The target is a PqqD family protein from Actinomycetes, possibly a single domain of it: MTIEQAPVRTVYALEPDVRIRPLPEWAGALVYTPHSPDLHYLNTTAWTVLELCPGRTRDELAEAFVEFVGDTGVEPEQARELLADTVATLRKQHIIAETG

The starting antibody Fv, numbered sequentially along each chain (H: marks heavy, L: light, and target residues have no prefix): VH: DVKLVESGGGLVKLGGSLKLSCAASGFTFSRDIMSWVRQTPEKRLELVAVISQASAWTYYPDTVKGRFTISRDNAQNTLYLQMSSLKSEDTALYYCARASIRALYGMDYWGQGTTLTVSS VL: DVVMTQTPLSLPVSLGDQASISCRSSQSLVVDDLFNFLHWYLQKPGQSPKLLIYKISKRQSGVPDRFSGSGSGTDFTLKISRVEAEDLGVYFCSQSLFPRPTFGGGTKLEIK

Computed backbone of the complex, before any changes:
């Protein structure tokens, strides 16, 4: 008898125990990463990307962000480049990871 | 179609407690920021609470901080508001609302609301 | 808190008139020329609020093109080119600078 597994989706998630404190006066947030201990300030773009991340695949996140900035006239290629840079930074800071 | 249905409102004595619920359907509940907004008898709209998709952060204005707790159950597609130490100023129509990131946290869908009346 | 001030509080019109509603915020709602934190809601009699215009000028799905939003910085305007009976109700502007969205006091659009 063979047990078949459902396909695994690789999605973004917050790293364990990450704490977020919104900073409304700066339209951004502070993020604490206790396991690589550091405190990070996220500007409006980085925080928007962070809020779009949970539960999305790479392709789903790109689609969501391209749509989000497209309302302001940003070209899809420019949006994807900004997203890629932002995601790379959030990963390097140990704020997000891919799971699955 | 997106649907939000609030319940649990009623008449409560000054200093009492009550828990509101909001059943969500027609969208991927776990991907969206959710909020409670109330409309006072004077028809003013006021934020009551906000919760992120995975409950990584919550926010309360000072008027309710320490007395109200927002929570969500993503497996049951349900949003909650636990209220305690109720004051007469808490009398209002309470709406469940979705804060869309696409609309930059504009609240693109609202329920019909459930009424809380706080009596002395 | 960001204070949202709407004028007028009441706007009596005849059907077919153009209507204009003003909203001012106590701080800029445009960040980095990319993020527009100003939205408009319509609450028709007996109904809950519904999103009408988001990010200053974007019409929510199903909103007729007779509605338009404009503005920048701290000054914003909602216009209705030809008022119809279904447009009557209370209009609210709102800012969504996270985490404390606030709302204007409302403008009641009503028949003369």
């Amino acid at each position: 008898m063979t047990i078949e597994q459902a396909p695994v989706r690789t999605v973004y998630a917050l790293e364990p125990d990450v704490r977020i404190r919104p900073l409304p006066e700066w339209a951004g947030a502070l993020v604490y990463t206790p396991h690589s201990p550091d405190l990070h300030y996220l500007n409006t773009t980085a925080w928007t990307v962070l809020e779009l991340c949970p539960g999305r695949t790479r392709d789903e996140l790109a689609e969501a962000f391209v749509e989000f900035v497209g309302d302001t006239g940003v070209e899809p290629e420019q949006a994807r480049e900004l997203l890629a840079d932002t995601v790379a930074t959030l990963r390097k800071q140990h704020i997000i990871a891919e799971t699955g | 179609d997106v649907k939000l249905v609030e319940s649990g409102g009623g008449l409560v004595k000054l200093g009492g407690s009550l828990k509101l619920s909001c059943a969500a359907s027609g969208f991927t509940f776990s991907r969206d920021i959710m909020s409670w907004v109330r409309q006072t008898p004077e028809k003013r709209l006021e934020l009551v609470a906000v919760i992120s998709q995975a409950s990584a952060w919550t926010y309360y204005p000072d008027t309710v901080k320490g007395r109200f707790t927002i929570s969500r159950d993503n497996a049951q597609n349900t949003l909650y508001l636990q209220m305690s130490s109720l004051k007469s100023e808490d009398t209002a129509l309470y709406y469940c609302a979705r804060a869309s990131i696409r609309a930059l946290y504009g609240m693109d869908y609202w329920g019909q609301g459930t009424t809380l009346t706080v009596s002395s | 808190d960001v204070v949202m001030t709407q004028t007028p509080l009441s706007l009596p019109v005849s059907l077919g008139d153009q209507a204009s509603i003003s909203c001012r915020s106590s701080q800029s709602l445009v960040v980095d020329d990319l993020f527009n934190f100003l939205h408009w809601y319509l609450q028709k009699p007996g109904q809950s609020p519904k999103l009408l215009i988001y990010k200053i000028s974007k019409r929510q799905s199903g909103v007729p093109d007779r509605f338009s939003g404009s503005g920048s910085g701290t000054d914003f305007t909602l216009k209705i080119s030809r008022v119809e009976a279904e447009d009557l109700g209370v209009y609210f502007c709102s800012q969504s600078l996270f985490p404390r969205p606030t709302f204007g006091g409302g403008t009641k659009l009503e028949i003369k």

Every structure and binding change here is a computational prediction, and none has been measured.

Is this binder improved by L:Phe98Leu? The phenylalanine, in CDR-L3, rests against Trp47 on a target helix. It appears so: predicted binding improves. Leucine only grazes Trp47 and the Pro22 to Pro24 stretch, but L:Leu97 now reaches Ala27, L:Gln27 hydrogen-bonds to the Pro24 backbone, and H:Ile101 meets Thr48. The smaller side chain may let its neighbours settle closer. This becomes the best design so far.

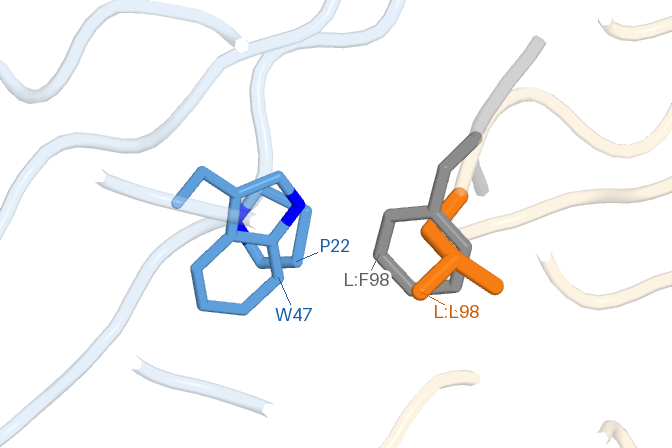
L:Phe98Leu beside Pro22 and Trp47, with the old side chain gray, the new one orange and target residues blue. In every panel, a dashed line is a polar contact in that particular model; the text follows the consensus of the predictions, so the two can differ.

Can we order L:Pro99Gly without worrying about losing binding? This CDR-L3 proline sits against the target's Pro22 and Pro24. No, binding likely drops. Glycine makes no lasting contact, although L:Leu98 moves onto that stretch. Proline probably supplies both a nonpolar surface and a stiff loop, and it stays.

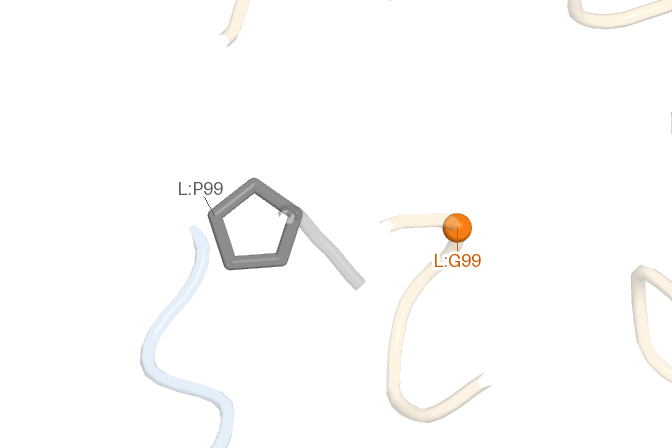
L:Pro99Gly, with the old binder laid onto the new pose and no target residue close enough to draw.

What is the binding outcome of H:Arg31Ile + L:Phe37Arg + L:Leu97Asn? H:Arg31 forms a salt bridge with Glu60 but lies near the positive Arg9 and Arg56. L:Phe37 covers Ala27 and Thr44, and L:Leu97 also touches Ala27. The prediction is a large reduction, with no reliable bound structure. Putting two polar side chains against Ala27 may be costly, but the three substitutions cannot be separated.

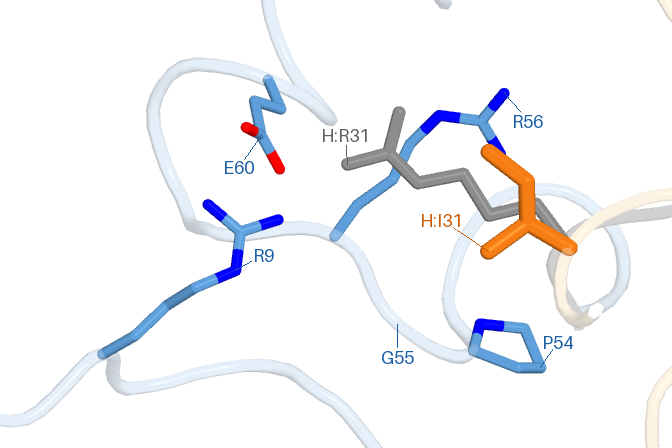
H:Arg31Ile with Arg9, Arg56 and Glu60.

Does H:Gln53Arg + L:Lys58Asn make the binder less sticky? H:Gln53 in CDR-H2 hydrogen-bonds to Glu51, while L:Lys58 in CDR-L2 lies against Asp71 and bonds to its backbone. No, it is predicted to be about equally sticky. Arginine leans on Pro54, asparagine bonds to Asp71, and H:Arg31 loses its salt bridge. Gains and losses seem to cancel, and the pair is not kept.

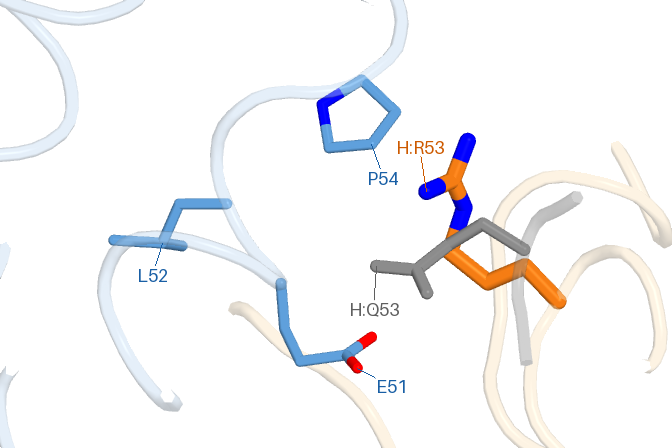
H:Gln53Arg with Glu51, Leu52 and Pro54.

Does L:Pro99Ile improve the binder? Again the residue replaced is the proline facing Pro22 and Pro24. It appears not: predicted binding worsens sharply, and no convincing complex forms. Being nonpolar is evidently not enough here. Since glycine also loses ground, proline's compact ring and constrained backbone probably matter.

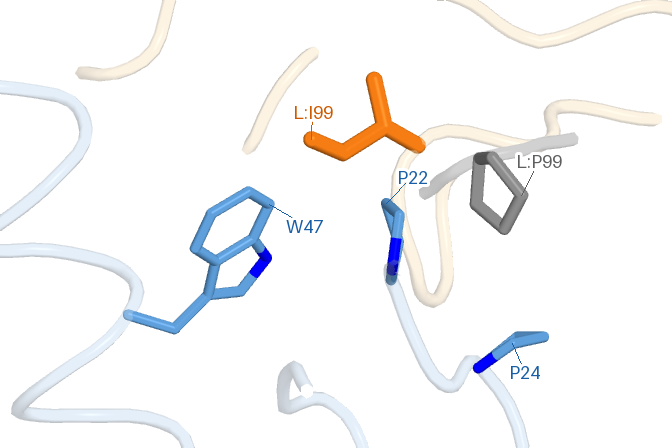
L:Pro99Ile laid onto the earlier design's pose, with Pro22, Pro24 and Trp47.

Can we safely order H:Trp57Phe + L:Phe35Val + L:Lys55Asp? H:Trp57 covers Ile20, Pro22 and Trp47 and hydrogen-bonds to Glu51. L:Phe35 nestles among Thr44, Thr45, Thr48 and Phe68, and L:Lys55 pairs with Asp71. No, binding likely falls steeply, and the binder cannot be placed with confidence. Two large side chains shrink and a negative charge is put where Asp71 had a partner, so any of the three could be responsible.

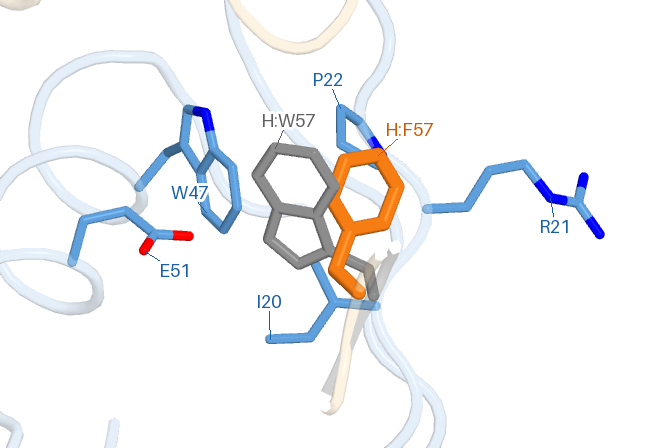
H:Trp57Phe laid onto the earlier design's pose, with Ile20, Pro22, Trp47 and Glu51.

What happens to binding with L:Leu34Asn + L:Leu97Ser? The first leucine, in CDR-L1, touches Val69 and Thr72, and the second touches Ala27. A large reduction is predicted, again without a dependable pose. Both substitutions put polar groups on small, largely nonpolar patches, where shedding water probably earns little in return.

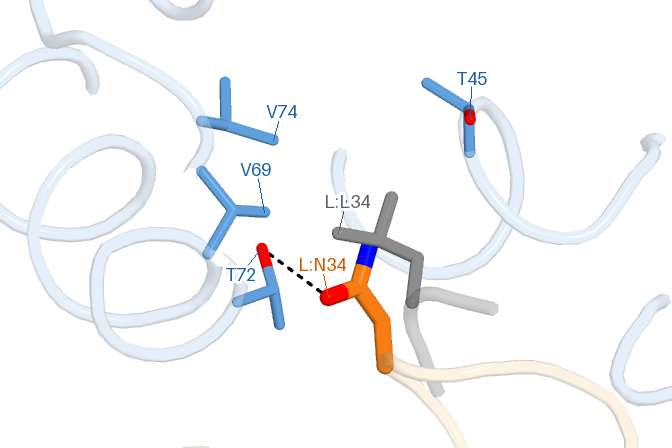
L:Leu34Asn with Thr45, Val69, Thr72 and Val74.

Is the L:Gln27Phe variant less sticky? This CDR-L1 glutamine hydrogen-bonds to the backbone of Pro24. Yes, it is predicted to be much less sticky. Phenylalanine cannot make that bond and lies against the charged Glu25 instead. A polar side chain seems better suited to this loop, though the contacts alone hardly explain so large a drop.

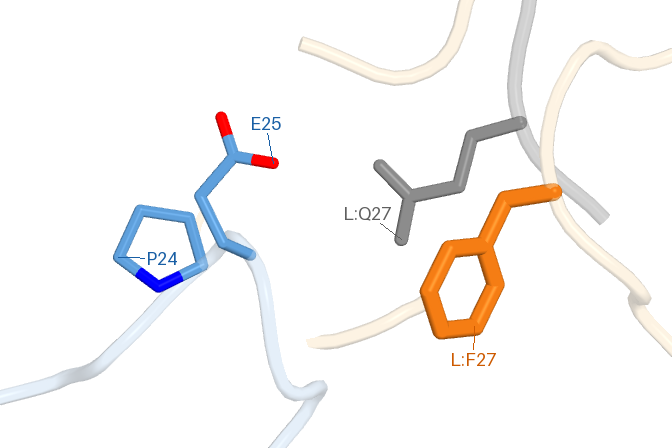
L:Gln27Phe with Pro24 and Glu25.

Is the design improved by L:Val31Ile + L:Leu34Val? In CDR-L1, L:Val31 meets Ala27, while L:Leu34 spans Val69 and Thr72. It appears not; predicted binding worsens. Isoleucine adds bulk without finding a new partner, and the shorter valine keeps Thr72 but loses Val69. Reach may matter at L:34, though neither change is tested alone.

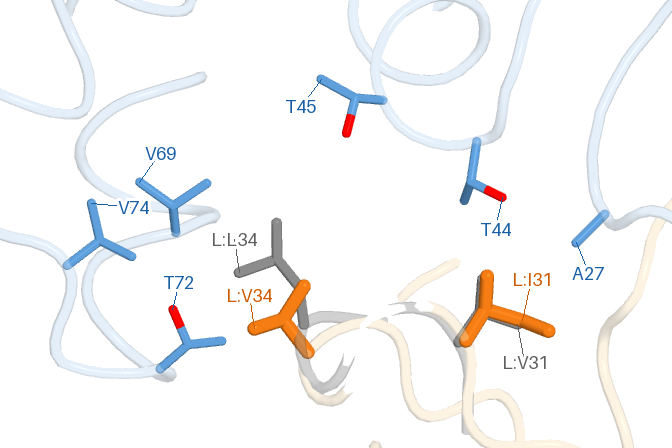
L:Val31Ile + L:Leu34Val with Ala27, Thr44, Val69 and Thr72.

Can we order H:Trp57Tyr + L:Lys58Asn without losing binding? The CDR-H2 tryptophan touches Ile20, Pro22, Trp47 and Glu51, and the lysine holds Asp71. Yes, binding should hold steady. Tyrosine keeps only Ile20 and Pro22, and asparagine just brushes Asp71, but H:Arg102 gains a salt bridge to Glu67 that may compensate. With no net gain, the pair is left behind.

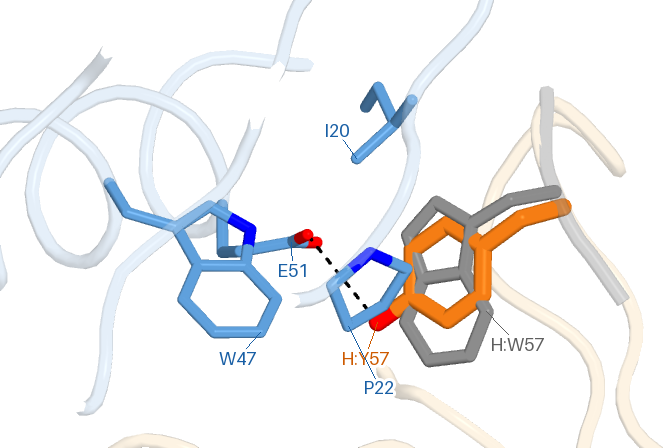
H:Trp57Tyr with Ile20, Pro22, Trp47 and Glu51.

What is the outcome of L:Leu34Lys + L:Leu98Phe + L:Pro99Ala? L:Leu34 touches Val69 and Thr72, L:Leu98 skims Trp47 and the nearby loop, and L:Pro99 meets Pro22 and Pro24. Predicted binding is reduced. The restored phenylalanine touches Pro24, Ala27, Gly28 and Trp47, but lysine loses Val69 and alanine has no steady partner. More contacts at one position do not guarantee a better interface.

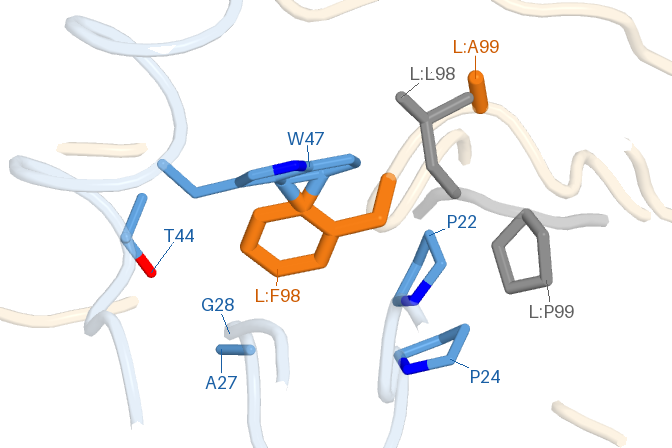
L:Leu98Phe + L:Pro99Ala with Pro22, Pro24, Ala27 and Trp47.

Does the binder lose stickiness with H:Trp57Gln + L:Phe35His + L:Pro99Asn? The tryptophan and proline flank Pro22, and the phenylalanine lies between Phe68 and the helix carrying Thr44. Yes, it is predicted to lose a great deal. Glutamine bonds to the Ile20 backbone but gives up Pro22, Trp47 and Glu51. Histidine keeps Thr44 and Phe68 and bonds to Thr48, while asparagine finds no partner. The new hydrogen bonds apparently cannot repay the lost nonpolar packing.

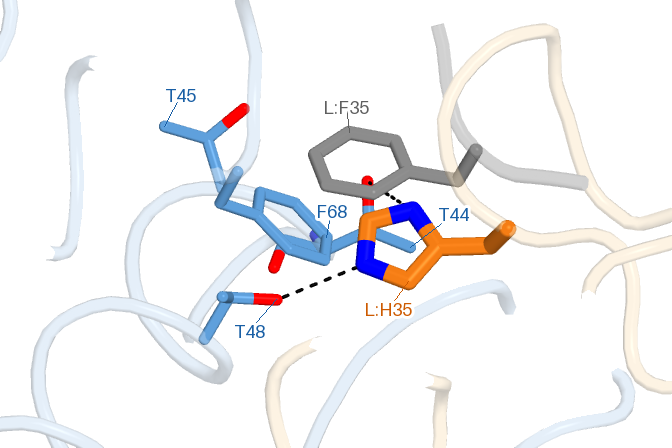
L:Phe35His with Thr44, Thr45, Thr48 and Phe68.

Is this binder improved by L:Val31Thr + L:Lys58Asn? The valine rests on Ala27 and the lysine on Asp71. It appears so: predicted binding strengthens. Threonine, similar in shape to valine, adds a hydroxyl that bonds to Thr44, while asparagine only skims Asp71. L:Asp1 also reaches Glu25, and L:Gln27 loses its bond to Pro24, so that bond seems dispensable. Because L:Lys58Asn appeared in two neutral pairs, threonine is the likelier contributor, though it is not isolated. Both substitutions join the best design so far.

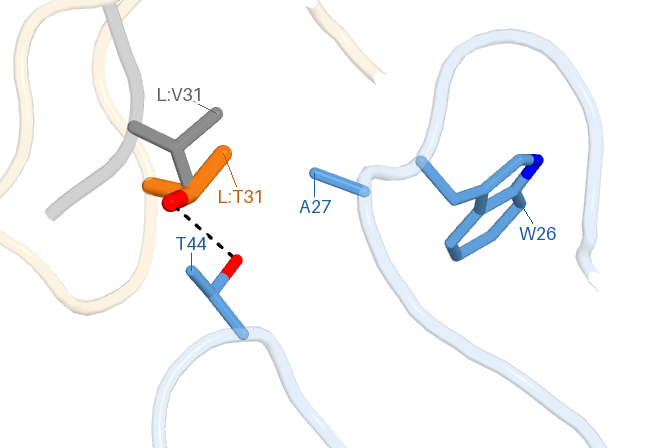
L:Val31Thr with Trp26, Ala27 and Thr44.

Can we order H:Arg31Asn + H:Gln53Arg + L:Leu97Met without worry? H:Arg31 pairs with Glu60 but sits near Arg9 and against Arg56. H:Gln53 bonds to the Glu51 backbone, and L:Leu97 touches Ala27. Yes, binding should improve. Asparagine gives up the salt bridge along with the like-charge crowding. The new arginine bonds to the backbones of Glu51 and Pro54, although it too is near Arg56, and methionine keeps the Ala27 contact. Better placement of the positive charge may help, but the credit belongs to the set, and all three carry forward.

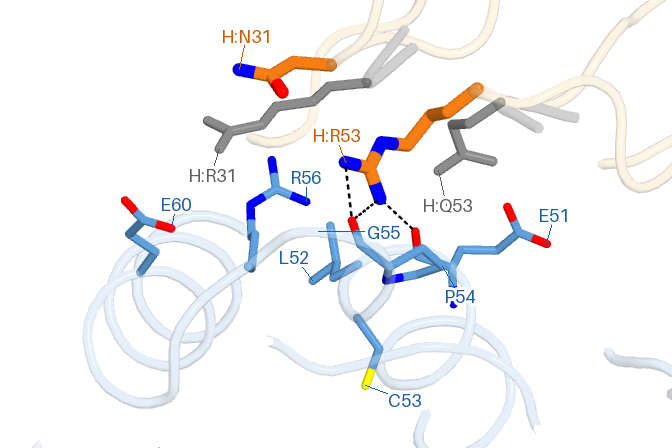
H:Arg31Asn + H:Gln53Arg with Glu51, Pro54, Arg56 and Glu60.

What does H:Ala56Ser + L:Ile56Val + L:Leu98Gly do to binding? H:Ala56 grazes Leu14 and Ile20, L:Ile56 has no regular target contact, and L:Leu98 now sits firmly on Trp47. The prediction is a large reduction. Serine and valine behave much like their predecessors, but glycine leaves Trp47, and H:Ile101 and H:Leu104 come off Phe68. Removing the leucine side chain plausibly shifts the whole fit.

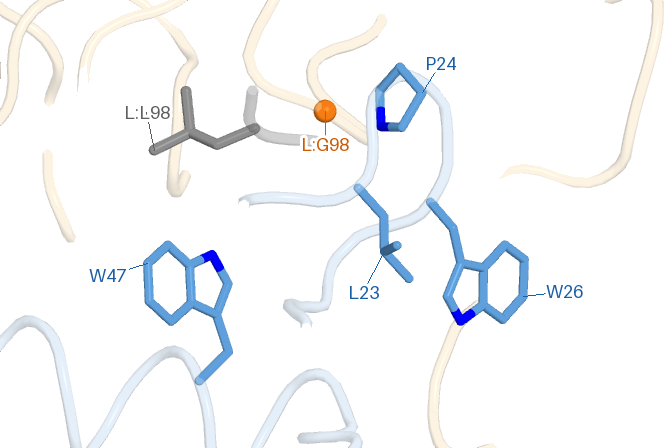
L:Leu98Gly with Leu23, Pro24, Trp26 and Trp47.

Is the binder less sticky with H:Asp32Tyr + L:Leu98Gly + L:Pro101Ala? Of these residues, only the leucine steadily touches the target, at Trp47. Yes, it is predicted to be far less sticky, with no trustworthy pose. Glycine is again a suspect, although the other two substitutions could reshape their loops.

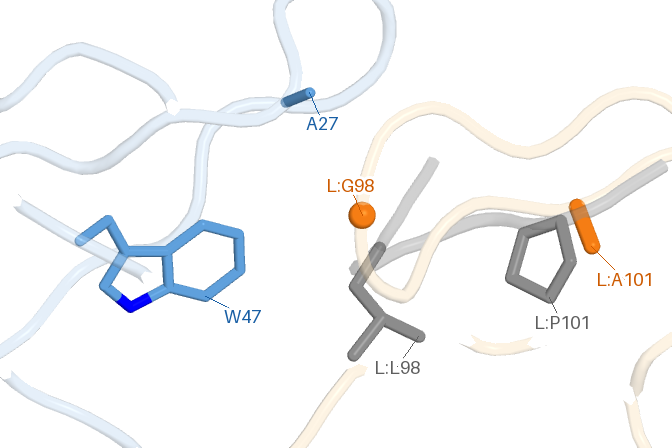
L:Leu98Gly + L:Pro101Ala laid onto the earlier design's pose, with Ala27 and Trp47.

Is the design improved by H:Arg53Lys + L:Asn58Lys + L:Leu98Gly? The arginine bonds to the Glu51 and Pro54 backbones, the asparagine rests on Asp71, and the leucine on Trp47. It appears not; predicted binding worsens greatly. H:Lys53 trades the backbone bonds for a salt bridge with Glu51, and L:Lys58 stays on Asp71. Glycine hardly reaches Trp47, and H:Trp57 loses both Trp47 and Glu51. Three steep drops share L:Leu98Gly, which suggests this position needs a side chain.

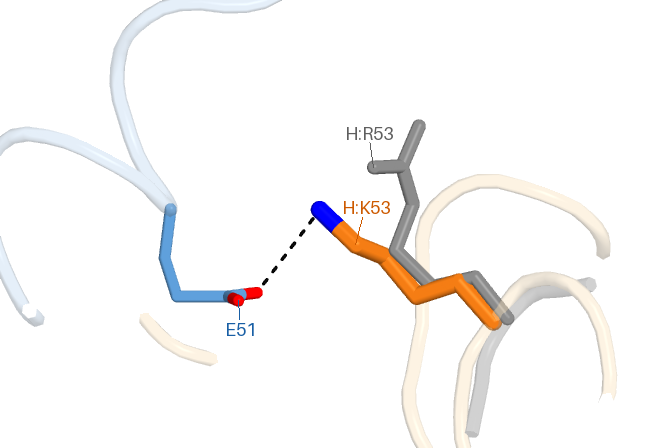
H:Arg53Lys, with the old binder laid onto the new pose, beside Glu51.

The best design overall carries H:Arg31Asn + H:Gln53Arg + L:Val31Thr + L:Lys58Asn + L:Leu97Met + L:Phe98Leu. It has a confidently modelled interface and is predicted to bind far better than the start.

Its sequence is: VH: DVKLVESGGGLVKLGGSLKLSCAASGFTFSNDIMSWVRQTPEKRLELVAVISRASAWTYYPDTVKGRFTISRDNAQNTLYLQMSSLKSEDTALYYCARASIRALYGMDYWGQGTTLTVSS VL: DVVMTQTPLSLPVSLGDQASISCRSSQSLVTDDLFNFLHWYLQKPGQSPKLLIYKISNRQSGVPDRFSGSGSGTDFTLKISRVEAEDLGVYFCSQSMLPRPTFGGGTKLEIK

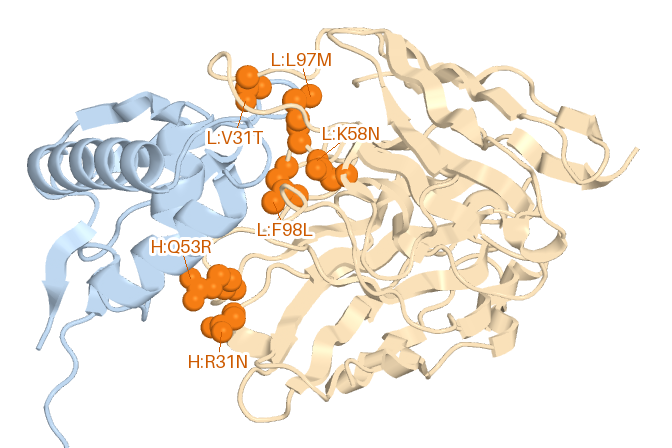
The final complex, with the target pale blue, the binder pale orange and side chains that differ from the start as orange spheres.

So what does this target want? The predictions favor close nonpolar packing around Trp47 and the Ile20 to Ala27 stretch: proline at L:99, leucine at L:98, methionine or leucine at L:97, and tryptophan at H:57, where tyrosine seems tolerable. A second patch, around Phe68 and Val69, is covered by L:Phe35 and the CDR-H3 residues H:Ile101, H:Leu104 and H:Tyr105, with L:Leu34 alongside. These look worth preserving, though the CDR-H3 residues are never varied.

Polar side chains fare best where they have a partner: L:Thr31 and L:Asp32 at Thr44 and its neighbours, L:Gln27 at the Glu25 backbone, H:Arg53 at the Glu51 and Pro54 backbones, and L:Lys55 at the Phe68 and Gly70 backbones. The best design also has a neutral residue at H:31, near the target's arginines.

The predictions argue most directly against replacing L:Pro99 or putting phenylalanine at L:27. From combined substitutions only, they also discourage glycine at L:98 and shorter or polar residues at L:34, L:35 and L:97.